Interviewer: The target is a type II toxin-antitoxin system RelE/ParE family toxin from Brevundimonas: MKVIVTPVAQADLRRLGQFLVAKSPRAARRAVNLIEEALISLQEMPDRTPIREDGIRELMVRFGAGGYVARYRVMADHVIVLRIFHMREDR

The starting nanobody is: QVQLQESGGGLVQPGGSLRLSCAASGTTFSPLLNGWYRQAPGKERELVASIIGRRLTNYAESVEGRFTISRDNVKNTLYLQMNSLKPEDTAMYYCRDPVYDSWGQGTQVTVSS

Designer: All structures and binding changes here are computed predictions, not measurements.

Interviewer: Numbering each chain sequentially, the first candidate changes the binder's isoleucine 52 to tyrosine and arginine 55 to methionine, in CDR2. Ile52 touches target Val5 and Leu13; Arg55 salt-bridges Glu36 and touches Ile40. Should I prioritize it?

Designer: No, predicted binding falls. Tyr52 hydrogen-bonds to target Gln10, but Met55 only grazes Gln43 and the pose shifts. Losing the hold on Glu36 and Ile40 may outweigh the gain.

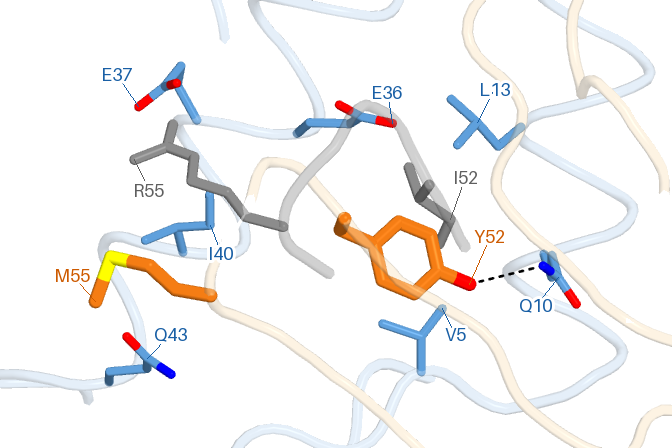
Isoleucine 52 to tyrosine and arginine 55 to methionine near Gln10 and Glu36, with old side chains gray, new ones orange and target residues blue. Only one of the repeated predictions is pictured each time, with dashes for its possible hydrogen bonds; some don't hold up in repeat predictions, and the text doesn't count them.

Interviewer: In CDR3, Pro98 rests against target Arg14, its backbone hydrogen-bonding to Gln18. Is proline 98 to aspartate an upgrade?

Designer: More of a predicted sidegrade, so the start remains the incumbent. Asp98 salt-bridges Arg14 but loses the Gln18 bond, plausibly an even trade.

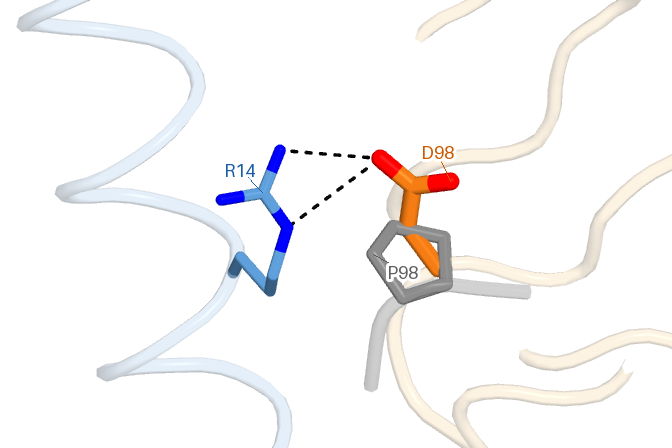
Proline 98 to aspartate beside target Arg14.

Interviewer: Take leucine 32 to phenylalanine, arginine 55 to glutamate, leucine 56 to threonine and tyrosine 100 to tryptophan. Leu32 touches target Leu13 and Val32; Arg55, Glu36 and Ile40; Leu56, Val3, Leu39 and Ile40; Tyr100, Val21. Is this deleterious?

Designer: Yes, severely in the prediction, with no reliable docking. Glu55 might repel target Glu36, and threonine offers less hydrophobic surface, but neither is isolated.

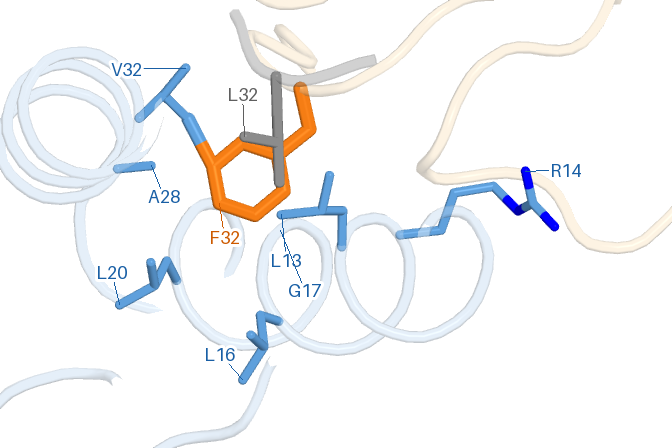
Leucine 32 to phenylalanine near target Leu13 and Val32.

Interviewer: Now leucine 32 to phenylalanine joins leucine 33 to glutamine, serine 50 to aspartate and tyrosine 100 to leucine. Leu33 touches target Gln10, and Ser50 hydrogen-bonds to it. Should I prioritize this?

Designer: No, expected binding falls. The placement is too uncertain for contacts to explain why.

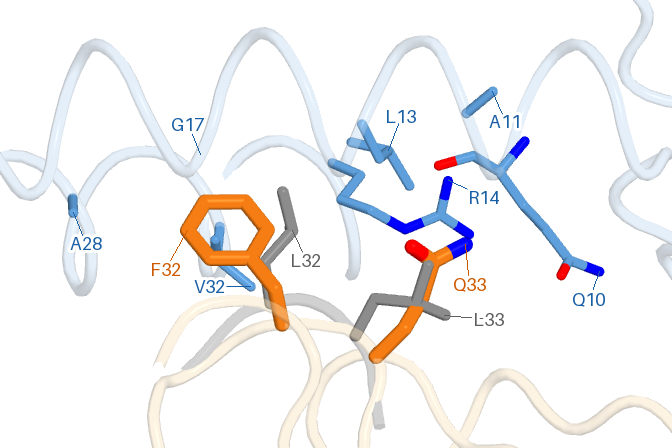
Leucine 32 to phenylalanine and leucine 33 to glutamine near target Gln10 and Leu13.

Interviewer: Are proline 31 to phenylalanine and proline 98 to alanine an upgrade? Pro31, in CDR1, touches target Ala28, Arg29 and Val32; Pro98 meets Arg14 and Gln18.

Designer: Yes, a large predicted upgrade, and the new incumbent. The contacts don't explain it: Phe31 finds no stable partner, Ala98 keeps proline's contacts, and binder Arg55 loses its Glu36 salt bridge. Removing prolines may let the loops settle better.

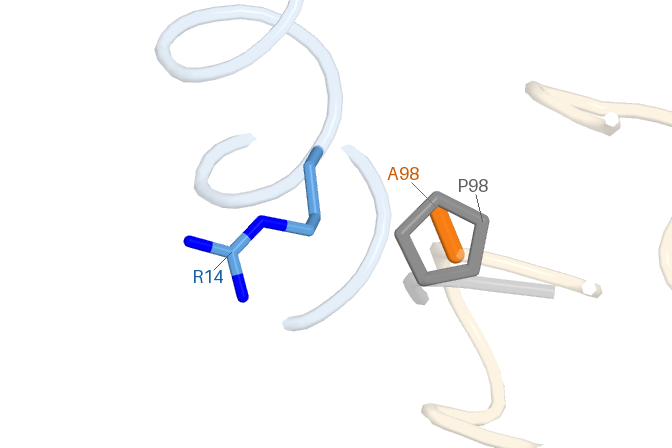
Proline 98 to alanine beside target Arg14.

Interviewer: Are arginine 55 to tryptophan and arginine 96 to histidine deleterious? Arg55 touches target Ile40 and bonds to Glu36 through its backbone; Arg96 sits near the like-charged Arg14.

Designer: Yes, predicted binding drops sharply. Trp55 keeps those contacts and His96 has no lasting ones, while binder Leu32, Leu33 and Asn58 each lose packing. Any relief from repulsion apparently fails to compensate.

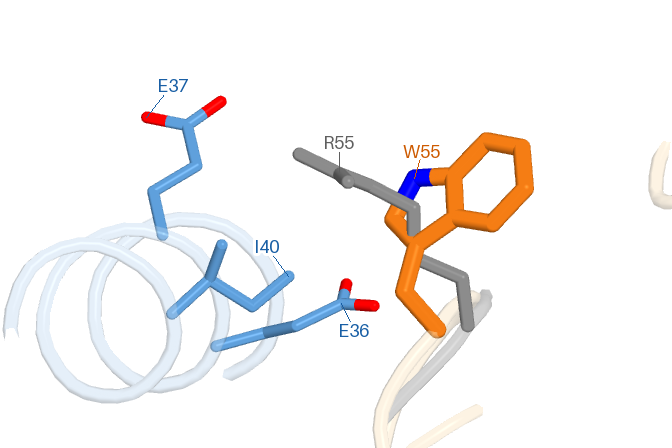
Arginine 55 to tryptophan near target Glu36, Glu37 and Ile40.

Interviewer: Consider serine 50 to leucine, isoleucine 52 to valine, leucine 56 to tyrosine and arginine 96 to lysine. Ser50 bonds to target Gln10, Ile52 touches Val5 and Leu13, and Arg96 neighbors Arg14. Leu56 now contacts Val5, Glu36, Leu39 and Ile40. Should I prioritize it?

Designer: No, modelled binding falls steeply. Tyr56 hydrogen-bonds to the target's strand backbone but leaves Glu36 and Ile40. Leu50 cannot make serine's bond, Val52 reaches only Leu39, and Lys96 remains near Arg14. The CDR2 fit probably suffers.

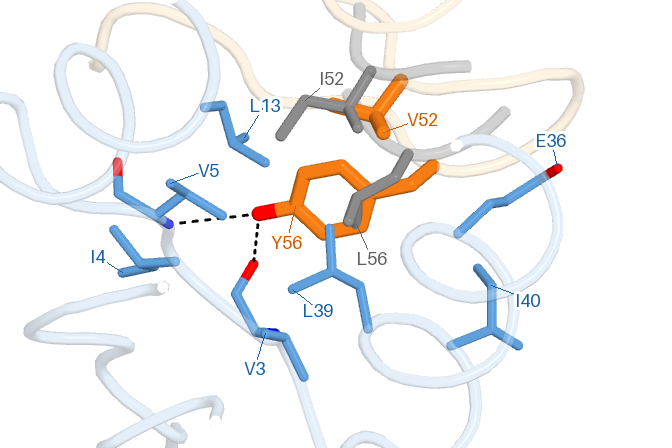
Leucine 56 to tyrosine and isoleucine 52 to valine near target Val3, Val5 and Leu39.

Interviewer: Are leucine 33 to phenylalanine and arginine 54 to lysine an upgrade? Leu33 touches target Gln10 and Arg14; Arg54's backbone bonds to Glu36.

Designer: No, a large predicted downgrade. Lys54 keeps that bond, while Phe33 loses Arg14. The ring may fit poorly, though so small a contact change explains little.

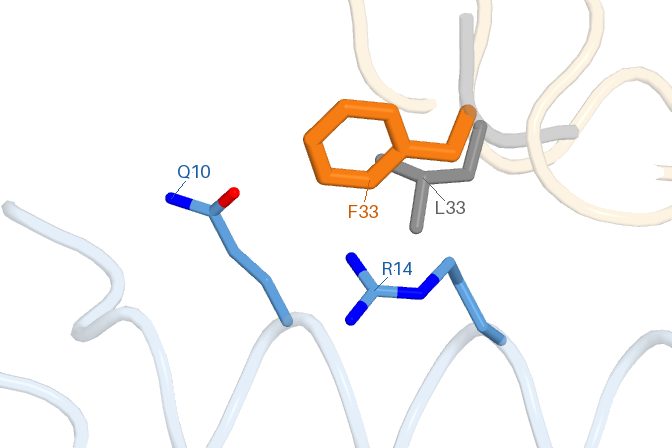
Leucine 33 to phenylalanine beside target Gln10 and Arg14.

Interviewer: Next come serine 30 to asparagine, leucine 32 to phenylalanine, alanine 98 to aspartate and valine 99 to isoleucine. Ser30 grazes target Arg29; Leu32 now touches Ala28, Arg29 and Val32; Ala98, Arg14 and Gln18; Val99, Gly17, Gln18 and Val21. Deleterious?

Designer: Yes, strongly, by prediction. Asp98 salt-bridges Arg14 and Ile99 keeps Gly17 and Val21, but Asn30 and Phe32 hold nothing consistently. CDR1's lost grip is a plausible cause.

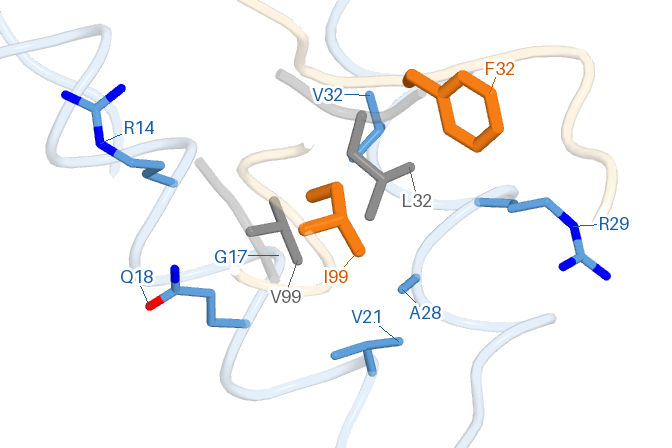
Valine 99 to isoleucine and leucine 32 to phenylalanine near target Val21 and Val32.

Interviewer: Should I prioritize leucine 56 to isoleucine with alanine 98 to glycine? Leu56 sits among target Val5, Glu36, Leu39 and Ile40, and Ala98 against Arg14 and Gln18.

Designer: No, expected binding is far weaker. Ile56 loses Val5 and the Glu36 backbone bond, and Gly98 only skims its partners. Branching nearer the backbone may spoil one site, and added flexibility the other.

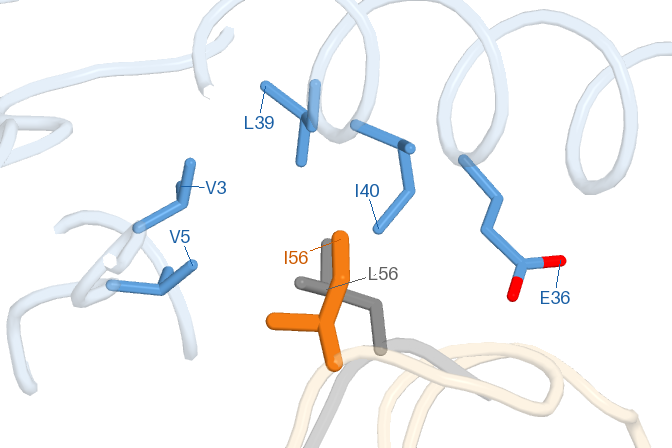
Leucine 56 to isoleucine near target Val5, Leu39 and Ile40.

Interviewer: Try leucine 32 to phenylalanine, asparagine 34 to threonine, alanine 98 to aspartate and tyrosine 100 to arginine. Leu32 and Ala98 sit as before, Asn34 has no regular partner, and Tyr100 touches target Val21. An upgrade?

Designer: No, a predicted downgrade. Phe32 reaches target Leu13, Gly17 and Leu20, and Asp98 salt-bridges Arg14, but the Gln18 bond goes. Thr34 and Arg100 engage nothing steadily. Those extra contacts seem not to cover the losses.

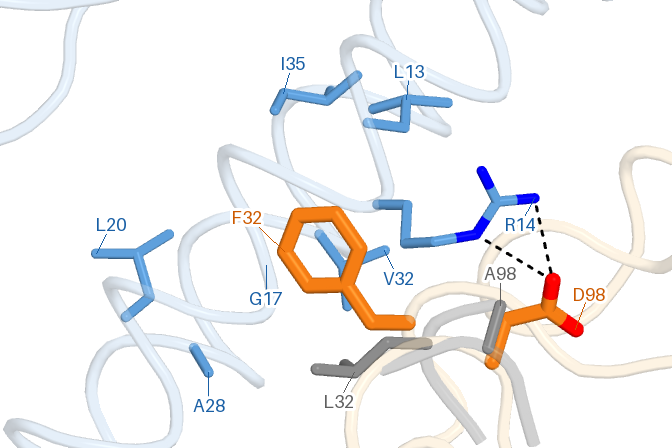
Leucine 32 to phenylalanine and alanine 98 to aspartate near target Leu13, Arg14 and Leu20.

Interviewer: What about leucine 33 to serine, arginine 55 to lysine, leucine 56 to asparagine and arginine 96 to glutamine? The leucines touch target Gln10 and Arg14, and Val5, Leu39 and Ile40, respectively. Arg55 meets Glu36 and Ile40; Arg96 neighbors Arg14. Deleterious?

Designer: Yes, heavily in the model, and no dependable pose emerges. Making both leucines polar probably removes useful packing.

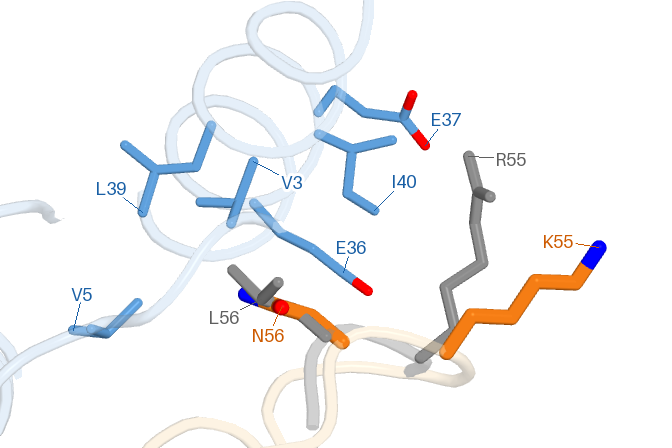
Leucine 56 to asparagine and arginine 55 to lysine, overlaid on the incumbent's pose near target Glu36 and Ile40.

Interviewer: Binder Gly53 just brushes target Val32 and Glu36. Should I prioritize glycine 53 to lysine?

Designer: No, predicted binding plunges, without a trustworthy pose. This mutation is alone, suggesting that the loop needs glycine's small size or backbone freedom.

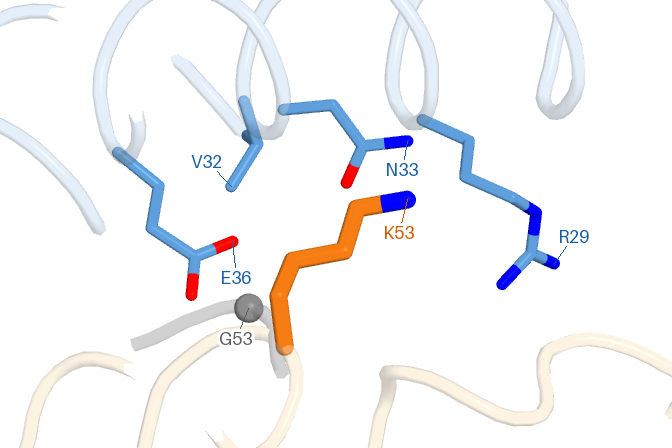
Glycine 53 to lysine, overlaid on the incumbent's pose near target Val32 and Glu36.

Interviewer: Is valine 99 to isoleucine, by itself, an upgrade? Val99 touches target Gly17, Gln18 and Val21.

Designer: Yes, a predicted upgrade, and it becomes the incumbent. Ile99 trades Gln18 for Arg14, although binder Tyr100 leaves Val21. The extra carbon may fill this helix surface better. Its earlier losing combination hid that benefit.

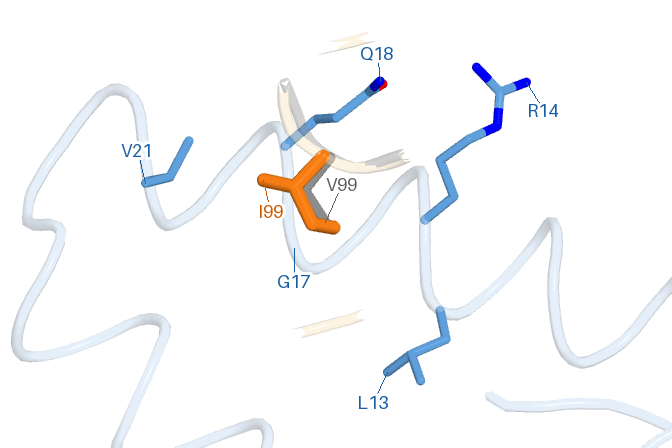
Valine 99 to isoleucine near target Arg14, Gly17 and Val21.

Interviewer: Take threonine 28 to serine, leucine 32 to phenylalanine, alanine 98 to proline and isoleucine 99 to valine. Thr28 has no steady partner; Leu32 touches target Ala28, Arg29 and Val32; Ala98 and Ile99 share Arg14. Deleterious?

Designer: Yes, computed binding falls. Ser28 grazes Arg29, Phe32 reaches Leu13 and Gly17, Pro98 bonds to Arg14, and Val99 returns to Gln18. Binder Ser50 and Leu56 lose hydrogen bonds. Undoing the isoleucine gain likely contributes.

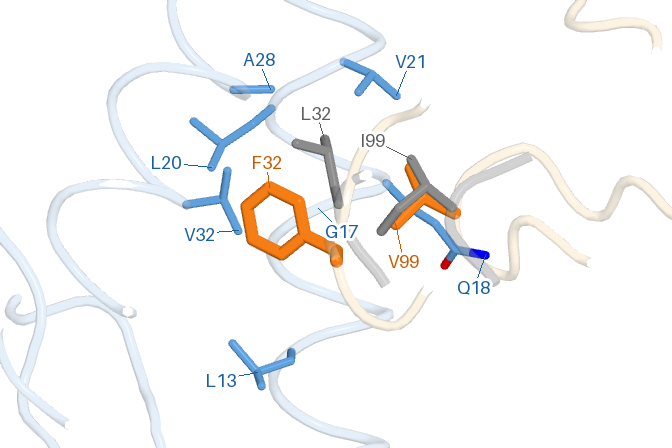
Leucine 32 to phenylalanine and isoleucine 99 to valine near target Leu13, Gly17 and Val21.

Interviewer: Should I prioritize threonine 28 to serine alone, given that Thr28 holds nothing on the target?

Designer: No particular reason; predicted binding is about unchanged, and the incumbent stays. Serine makes no lasting contact either.

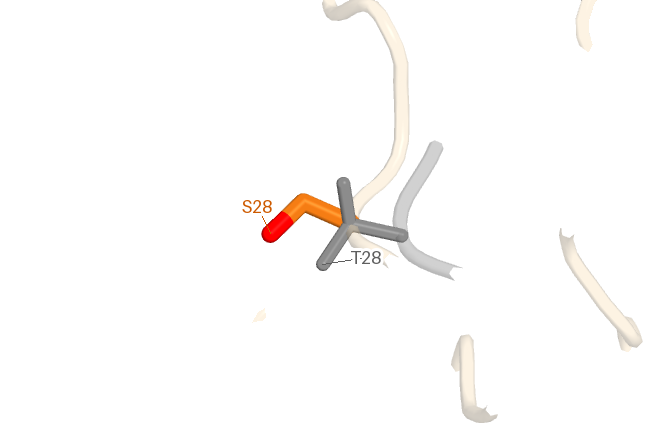
Threonine 28 to serine, with no target residue close enough to draw.

Interviewer: Combine threonine 28 to serine, threonine 57 to isoleucine, asparagine 58 to phenylalanine and alanine 98 to aspartate. Neither threonine engages the target; Asn58 hydrogen-bonds to Val5's backbone, and Ala98 meets Arg14 and Gln18. An upgrade?

Designer: Yes, a predicted upgrade, and all four enter the incumbent. Phe58 lies against target Ile4, Pro7 and Gln10. Asp98 salt-bridges Arg14 while keeping the Gln18 bond. Binder framework residues join in, Tyr37 at Arg14 and Leu47 at Pro7. Ser28 and Ile57 stay unengaged, so the ring and the charge are likelier contributors, though neither is isolated.

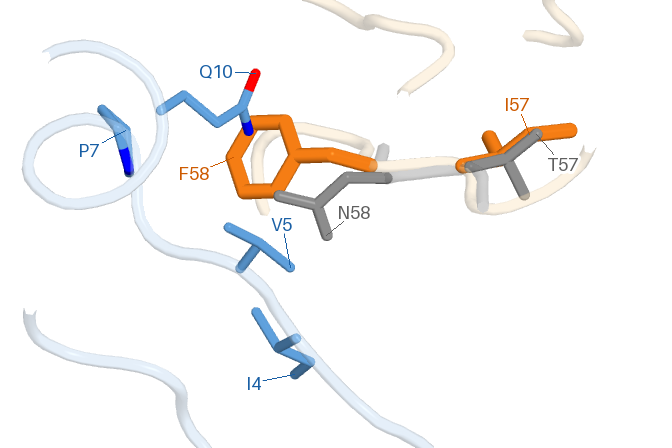
Asparagine 58 to phenylalanine and threonine 57 to isoleucine near target Ile4, Pro7 and Gln10.

Interviewer: Is phenylalanine 58 to arginine deleterious? The ring covers target Ile4, Pro7 and Gln10.

Designer: Yes, expected binding falls. Arg58 keeps only Pro7, which binder Leu47 loses. This largely nonpolar patch appears to prefer a ring to a flexible, charged chain.

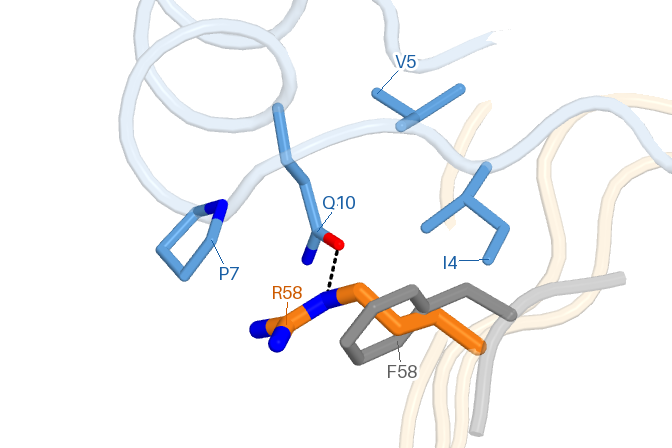
Phenylalanine 58 to arginine near target Ile4, Pro7 and Gln10.

Interviewer: Should I prioritize glycine 53 to arginine with leucine 56 to phenylalanine? Gly53 skims target Val32, Asn33 and Glu36; Leu56 touches Val5, Leu39 and Ile40, and its backbone bonds to Glu36.

Designer: No, predicted binding falls greatly. Arg53 bonds to Asn33 and salt-bridges Glu36, and Phe56 adds Val3. However, that backbone bond disappears, as does binder Arg55's salt bridge to Glu37. The bulk may strain CDR2.

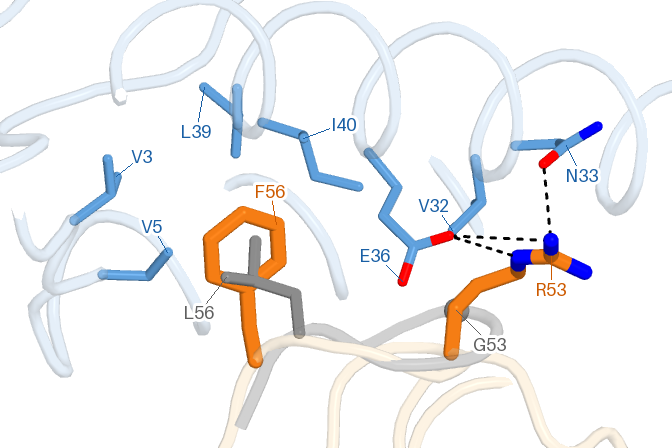
Glycine 53 to arginine and leucine 56 to phenylalanine near target Val3, Asn33 and Glu36.

Interviewer: Which design is best overall?

Designer: The incumbent with Ser28, Phe31, Ile57, Phe58, Asp98 and Ile99. Its modelled interface is confident, and it is predicted to bind far better than the start: QVQLQESGGGLVQPGGSLRLSCAASGTSFSFLLNGWYRQAPGKERELVASIIGRRLIFYAESVEGRFTISRDNVKNTLYLQMNSLKPEDTAMYYCRDDIYDSWGQGTQVTVSS

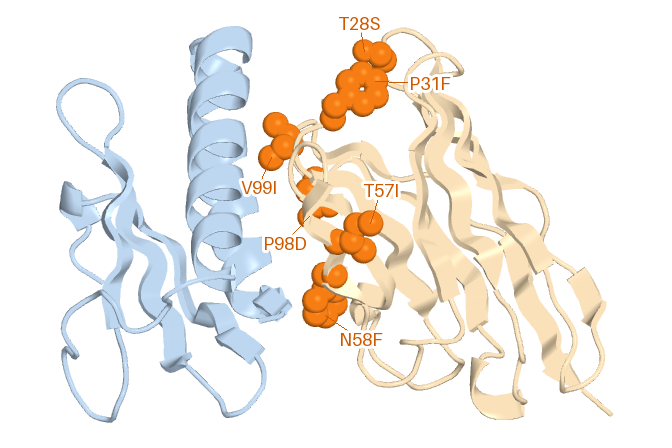
The final complex, target pale blue and binder pale orange, with side chains that differ from the start as orange spheres.

Interviewer: What does this target want from a binder?

Designer: The predictions favor shape-matched hydrophobic side chains: binder Ile99 against target Gly17 and Val21, Phe58 over Ile4 and Pro7, Ile52 at Val5, and Leu56 among Val5, Leu39 and Ile40. Binder Leu32 covers target Ala28 and Val32, and Leu33 meets Arg14.

Polar partners complete the fit: binder Ser50 for target Gln10, Arg54 and Arg55 for Glu37, Glu64 for Lys2, and CDR2's backbone for Glu36. Binder Asp98 complements target Arg14, though its salt bridge alone brought no predicted gain.

The predictions favor keeping binder Gly53 and avoiding arginine at 58. Phenylalanine 32 and every replacement of Leu56 appear only in losing combinations, so those warnings are less certain, as is the case against prolines at 31 and 98. Added contacts repeatedly fail to help when existing packing or hydrogen bonds are lost.